Mutations in a minibinder against Mini-ribonuclease 3

The target is Mini-ribonuclease 3 from Clostridia.

Target sequence: MEESISLDFHDYITEVLNLQEVDADSYSPLVLAFIGDCVYDLVIKSMIISRGNKQVHKLHEETSRFVQASTQSLMMRTMQQHLTEEEHAIYRRGRNAKSVSPAKNQSITDYRRATGFEALLGYLYLKKDYERLMALVKAGLDSLSDM

Starting binder sequence: QPPLTDEEIELILDFLDRAPSPALKRALDALDAEDEERFRELAAALSDPEDRELAARLRERYERRQQ

Folding the sequences together gives this model.
């Protein structure tokens, strides 16, 4: 028995719901971004609730600042310096994927870079490379403090 | 007047991802906002030869499809 490995939450979902394993390399970049959006949201909300039991509307305001497309786009500026060729390719596929236009008054380049950001995180999540996922997210979050 | 094409957006994104100079970034941001007059003004002020070359490429592609 592998004593150093325990089930993670994704494995637990898969086991309990009797799901087939996902081949992240076969998924379209928009599908990767679909789950990456959720993964990133979970990380941010986990971080925010650890700061205290605040009113829910304040938690939403704080979360929005971190999950909005402009913030994700800005984080990619630092994260790109650390990407492997494989990771950069995934990011570019997501960035260049055709999707609906952004909301009025929203930068198209921020939206595209945010989609690439989410595709990259979704890819790493499905590969179960949580250490790499969190290392990149931390680098991006740290870059926001420098601003 | 017409919106940026996917090719134009991808070209802008390629340069934004390579940490452009602040002057080039301002010009690219203006084009992203579809502010052609602002883009021309900022592009004309570029001093770096590579930045000027990129701005000229973007202007040519944008103007060509207007006609």
């Amino acid at each position: 028995m592998e004593e150093s490995i325990s089930l993670d939450f994704h494995d637990y979902i898969t086991e309990v719901l009797n799901l087939q394993e996902v081949d992240a390399d076969s998924y379209s970049p928009l599908v990767l971004a679909f789950i990456g959006d959720c993964v990133y949201d979970l990380v941010i909300k986990s971080m925010i609730i650890s700061r205290g039991n605040k009113q829910v509307h304040k938690l939403h305001e704080e979360t929005s600042r971190f999950v909005q497309a402009s913030t994700q786009s800005l984080m990619m500026r630092t994260m790109q310096q650390h990407l492997t060729e494989e990771e950069h390719a995934i990011y570019r596929r997501g960035r260049n994927a055709k999707s609906v236009s952004p909301a009025k008054n929203q930068s198209i380049t921020d939206y595209r870079r945010a989609t690439g950001f989410e595709a990259l995180l979704g890819y790493l999540y499905l590969k179960k490379d949580y250490e790499r996922l969190m290392a990149l997210v931390k680098a991006g979050l740290d870059s926001l403090s420098d601003m | 007047q017409p919106p940026l094409t996917d090719e134009e957006i991808e070209l802008i994104l390629d340069f934004l991802d390579r940490a452009p100079s602040p002057a080039l970034k301002r010009a690219l941001d203006a084009l992203d906002a579809e502010d052609e007059e602002r883009f021309r003004e900022l592009a004309a002020a570029l001093s770096d030869p590579e930045d000027r070359e990129l701005a000229a490429r973007l202007r040519e592609r944008y103007e060509r499809r207007q006609q």

All structures and binding outcomes here are computed predictions, not laboratory measurements.

1. Does tryptophan in place of the binder's Asp17 improve complementarity with the target? No, predicted binding worsens. On helix 1, Asp17 packs against and hydrogen-bonds to the target's Gln80 and Tyr91, and forms salt bridges with its Arg95 and Arg113. The candidate has no reliable pose, plausibly because a bulky, neutral ring cannot replace those charge pairs.

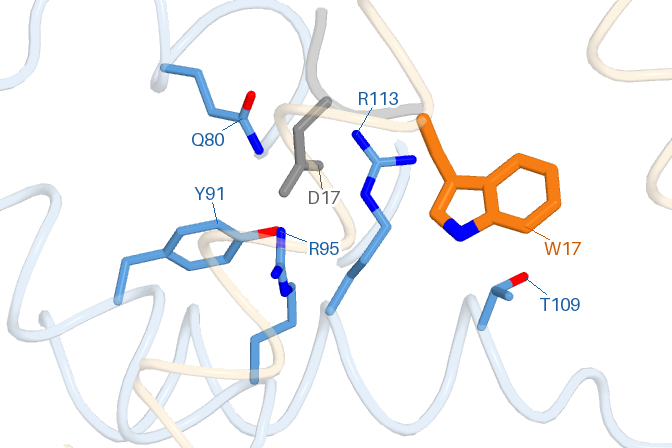
Tryptophan (orange) in place of Asp17 (gray), overlaid on the earlier pose, with target Gln80, Tyr91, Arg95 and Arg113 (blue). Each close-up shows one of several predicted models, with close polar atoms joined by dashes; a bond that most other predictions lack is treated as absent in the text.

2. Is there any binding benefit from glutamine in place of Asp14? None; it is a predicted liability. This helix 1 aspartate pairs with the target's Arg92 and Arg95. Glutamine is polar but uncharged, so the loss of those salt bridges may be why the binder's placement becomes uncertain.

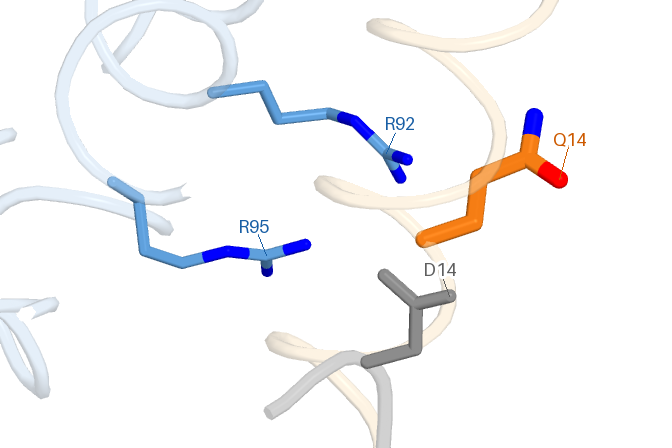
Glutamine in place of Asp14, overlaid on the earlier pose, with target Arg92 and Arg95.

3. How does aspartate in place of Leu13 look for binding? Poor; modelled binding deteriorates. From helix 1, Leu13 rests against the target's Arg95, Thr109, Arg112 and Arg113. An acid might seem suited to these arginines, yet no convincing complex emerges. Their hydrocarbon stems probably favor a nonpolar partner here.

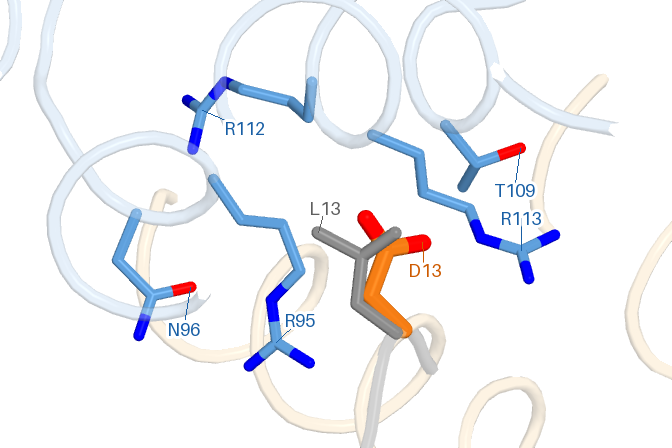
Aspartate in place of Leu13, overlaid on the earlier pose, with target Arg95, Thr109, Arg112 and Arg113.

4. Does glutamate in place of Leu13 improve the fit? No, computed binding worsens, and the pose is unreliable. Glutamate reaches farther than aspartate, but extra length apparently cannot compensate for putting a charge where leucine packs.

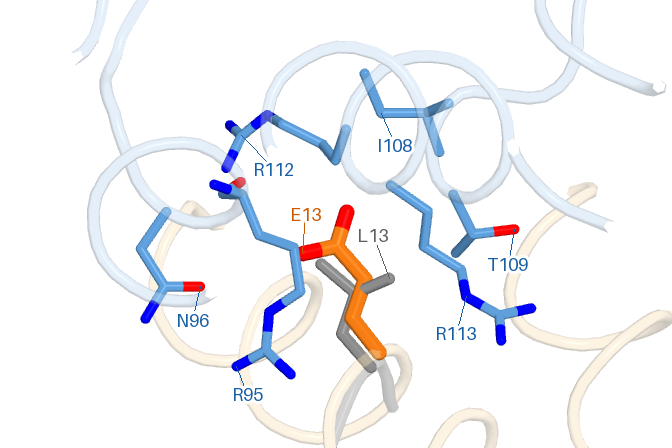
Glutamate in place of Leu13, overlaid on the earlier pose, with target Arg95, Thr109, Arg112 and Arg113.

5. Does binding gain anything from aspartate in place of Arg38? No, it is predicted to suffer. Arg38, on the binder's helix 3, has no consistent target partner, and the candidate cannot be placed with confidence. The contacts do not explain this result.

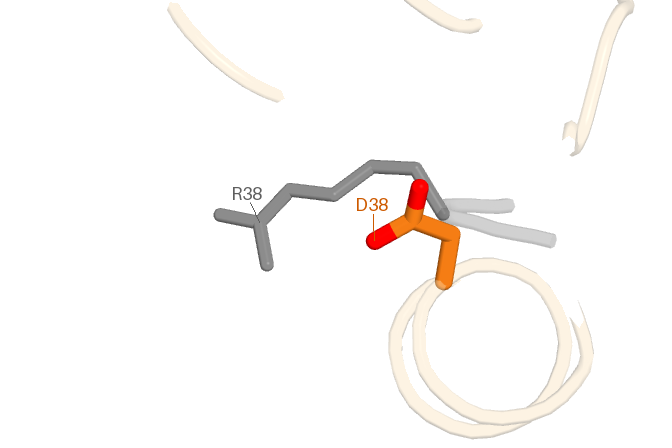
Aspartate in place of Arg38, overlaid on the earlier pose, with no target residue close enough to draw.

6. How does glutamine in place of Ile9 look? Unfavorable; expected binding declines. Ile9, on helix 1, lies against the target's Ile108 and Arg112. With glutamine the pose is doubtful, suggesting that an amide substitutes poorly for a branched hydrocarbon on this patch.

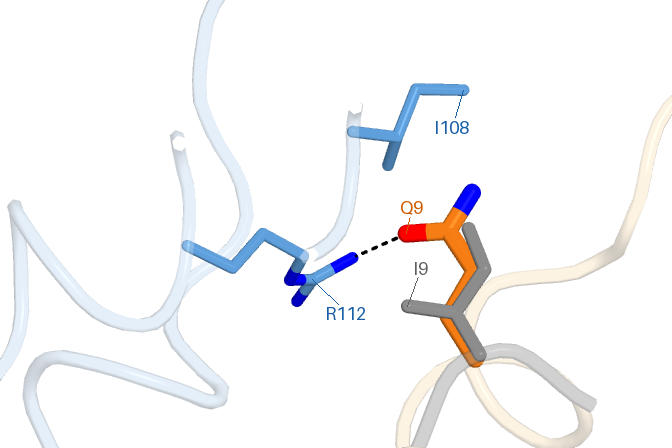
Glutamine in place of Ile9, with target Ile108 and Arg112.

7. Does histidine in place of Asp6 improve complementarity? No, predicted binding is essentially unchanged, and the incumbent stays. Asp6, on helix 1, packs against the target's Lys98 and forms salt bridges with it and Arg112. Histidine keeps the packing and hydrogen-bonds to Arg112, so these charge pairs appear dispensable.

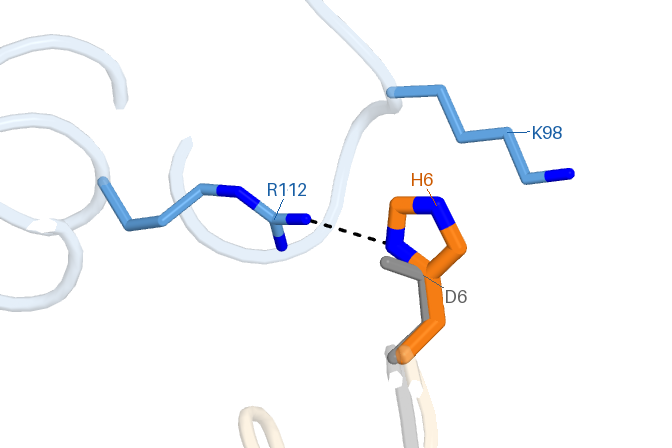
Histidine in place of Asp6, with target Lys98 and Arg112.

8. Is there any benefit from tyrosine in place of Asp17? None; it is a computed liability, with no dependable pose. Tyrosine can hydrogen-bond, but like tryptophan it is large and neutral, probably a poor replacement for the small acid pairing with the target's Arg95 and Arg113.

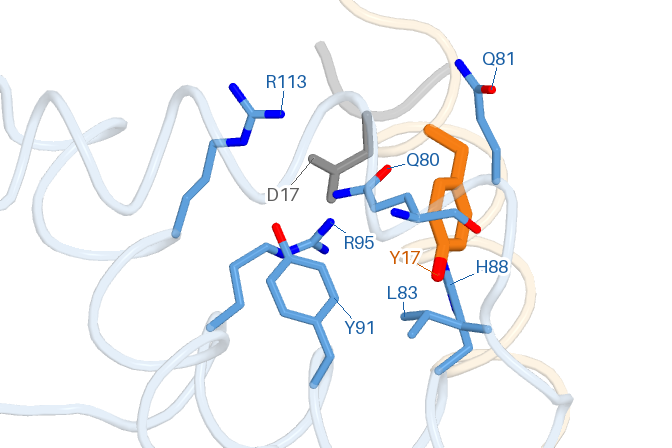
Tyrosine in place of Asp17, overlaid on the earlier pose, with target Gln80, Tyr91, Arg95 and Arg113.

9. How does serine in place of Asp6 look for binding? Unremarkable; predicted binding is about the same, and aspartate is retained. The short serine only grazes the target's Lys98 and Arg112. Giving up the salt bridges at no clear cost suggests that this position contributes little.

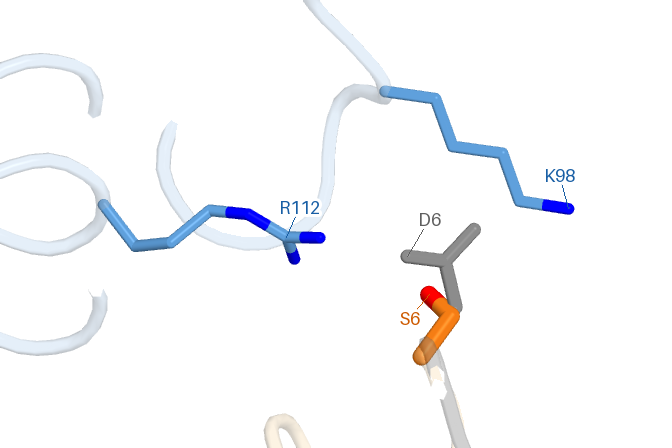
Serine in place of Asp6, with target Lys98 and Arg112.

10. Does glutamine in place of Leu13 make a better interface? No, modelled binding worsens, leaving no trustworthy pose. Because glutamine is neutral, charge alone is unlikely to explain the results with acids here. The likelier common cause is lost nonpolar packing against the target's Thr109 and neighboring arginines.

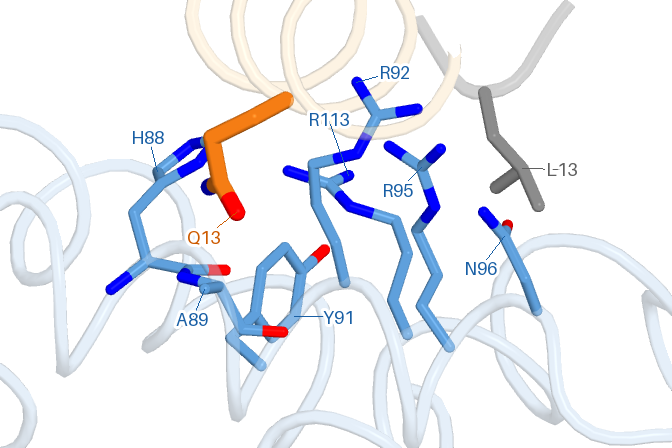
Glutamine in place of Leu13, overlaid on the earlier pose, with target Tyr91, Arg92, Arg95 and Arg113.

11. Is there any binding benefit from phenylalanine in place of Asp32? Yes, a predicted benefit, and this candidate replaces the starting design as the incumbent. On helix 2, Asp32 hydrogen-bonds to the target's Ser107 and Thr109 and packs against the latter. Phenylalanine instead lies against target Ile108 and Thr109, plausibly covering nonpolar surface.

Other shifts may contribute. Binder Pro20 now touches target Arg77, while binder Lys25 gains a hydrogen bond to target Ser107 and a salt bridge with Asp110. The binder's Asp6 loses its salt bridge to target Arg112, Ile9 its packing against that residue, and Leu13 its packing against target Arg113.

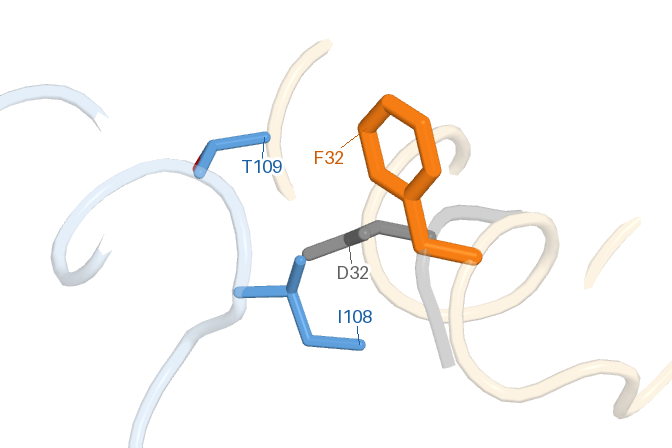
Phenylalanine in place of Asp32, with the earlier binder overlaid on the new pose beside target Ile108 and Thr109.

12. How does glutamate in place of Asp17 look? Poor; predicted binding falls below the incumbent's. Glutamate keeps the contacts with the target's Gln80 and Tyr91 and the salt bridges with its Arg95 and Arg113, and adds packing against those arginines. These contacts do not account for the decline, though the longer side chain may fit less comfortably.

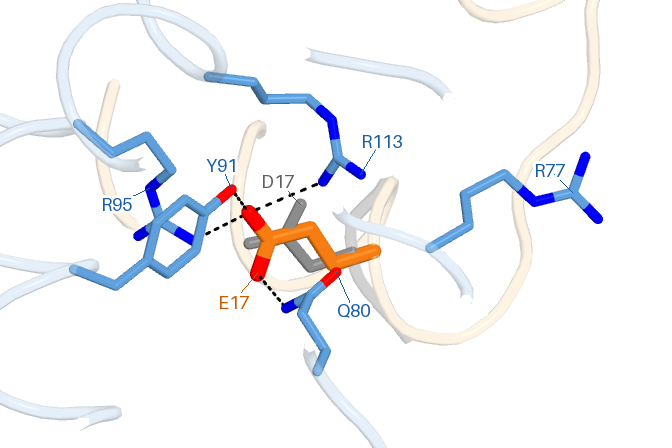
Glutamate in place of Asp17, with target Gln80, Tyr91, Arg95 and Arg113.

13. Does alanine in place of Asp29 improve complementarity? No, computed binding worsens sharply. In the incumbent, this helix 2 aspartate packs against and hydrogen-bonds to the target's Ser107 and Thr109, and also hydrogen-bonds to the target backbone at Ile108 and Thr109. Alanine's methyl group cannot make such bonds, and the uncertain pose suggests a lost anchor.

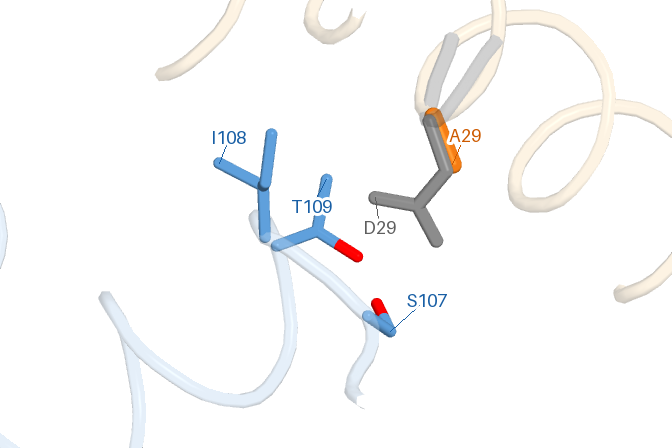
Alanine in place of Asp29, overlaid on the earlier pose, with target Ser107, Ile108 and Thr109.

14. Does binding benefit from glutamate in place of Leu16? No, it is a severe predicted liability. Leu16, on helix 1, sits against the target's Thr109, whereas the candidate finds no reliable placement. Partly burying a charge in that packed position is probably costly.

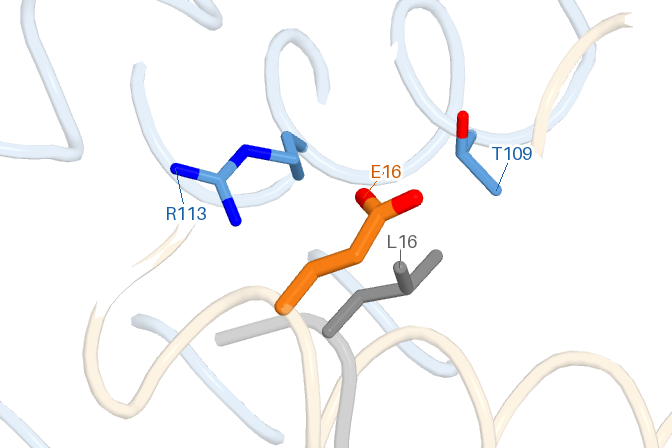
Glutamate in place of Leu16, with target Thr109 and Arg113.

15. How does phenylalanine in place of Leu13 look for binding? Promising: modelled binding improves, and the mutation joins Phe32 in the incumbent. The ring keeps leucine's contacts with the target's Arg95, Thr109 and Arg112 and regains Arg113. A broader nonpolar face plausibly suits these arginines.

Meanwhile, binder Phe32 reaches target Arg112, and binder Glu10 gains a salt bridge with target Arg95 and trades packing for a hydrogen bond at target Asn96. Salt bridges from binder Asp6 to target Lys98 and from binder Asp14 to target Arg92 are lost.

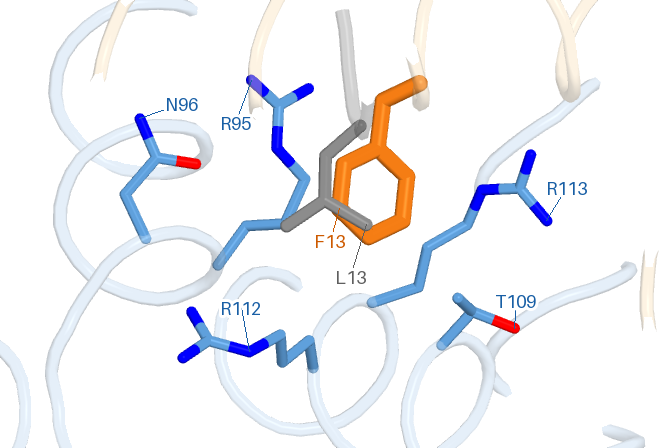
Phenylalanine in place of Leu13, with target Arg95, Thr109, Arg112 and Arg113.

16. Does aspartate in place of Glu10 improve complementarity? Yes, predicted binding improves greatly, and the mutation is kept. At this helix 1 position, either acid forms salt bridges with the target's Arg92 and Arg95 and hydrogen-bonds to its Asn96. Aspartate also packs against Arg92. Its shorter, less flexible side chain may hold this network more snugly, though the contacts alone hardly explain so large a gain.

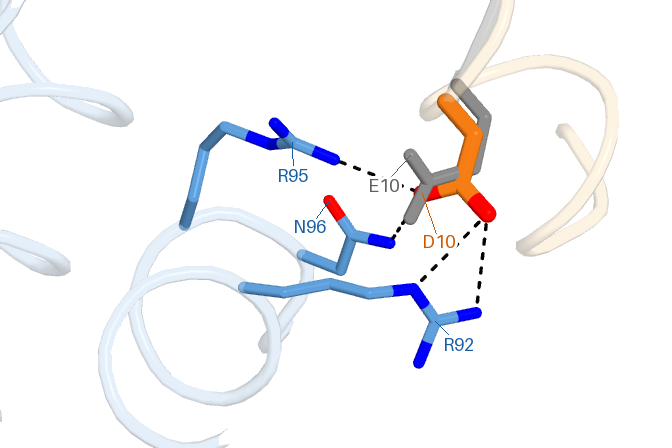
Aspartate in place of Glu10, with target Arg92, Arg95 and Asn96.

The best design overall carries Asp10, Phe13 and Phe32. It has a confidently modelled interface and is predicted to bind far better than the starting design.

Final binder sequence: QPPLTDEEIDLIFDFLDRAPSPALKRALDALFAEDEERFRELAAALSDPEDRELAARLRERYERRQQ

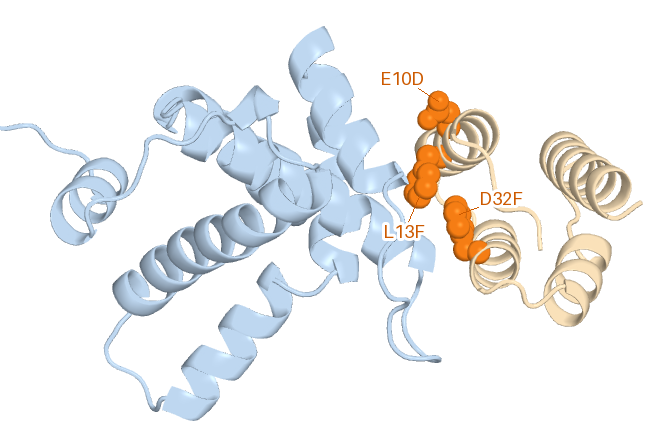
The final complex, with the target pale blue, the binder pale orange and side chains that differ from the start as orange spheres.

Against this target, the predictions favor short acids around a nonpolar center. Binder Asp10 pairs with target Arg92 and Arg95, binder Asp17 engages target Gln80 and Arg113, and binder Asp29 hydrogen-bonds along target Ser107 to Thr109. Aspartate outperforms glutamate at both 10 and 17. The binder's Phe13, Leu16 and Phe32 form the center around target Thr109, with the rings extending to Ile108 and nearby arginines. At the edges, binder Ile9, Pro20 and Lys25 meet target Asn96, Arg77 and Asp110, respectively.

The predictions argue against acids or glutamine at binder position 13, glutamate at 16, glutamine at 9, large aromatics at 17 and alanine at 29. They also favor keeping the binder's Asp14 and Arg38, although neither is a steady contact in the final complex, while position 6 tolerates histidine or serine in the starting design.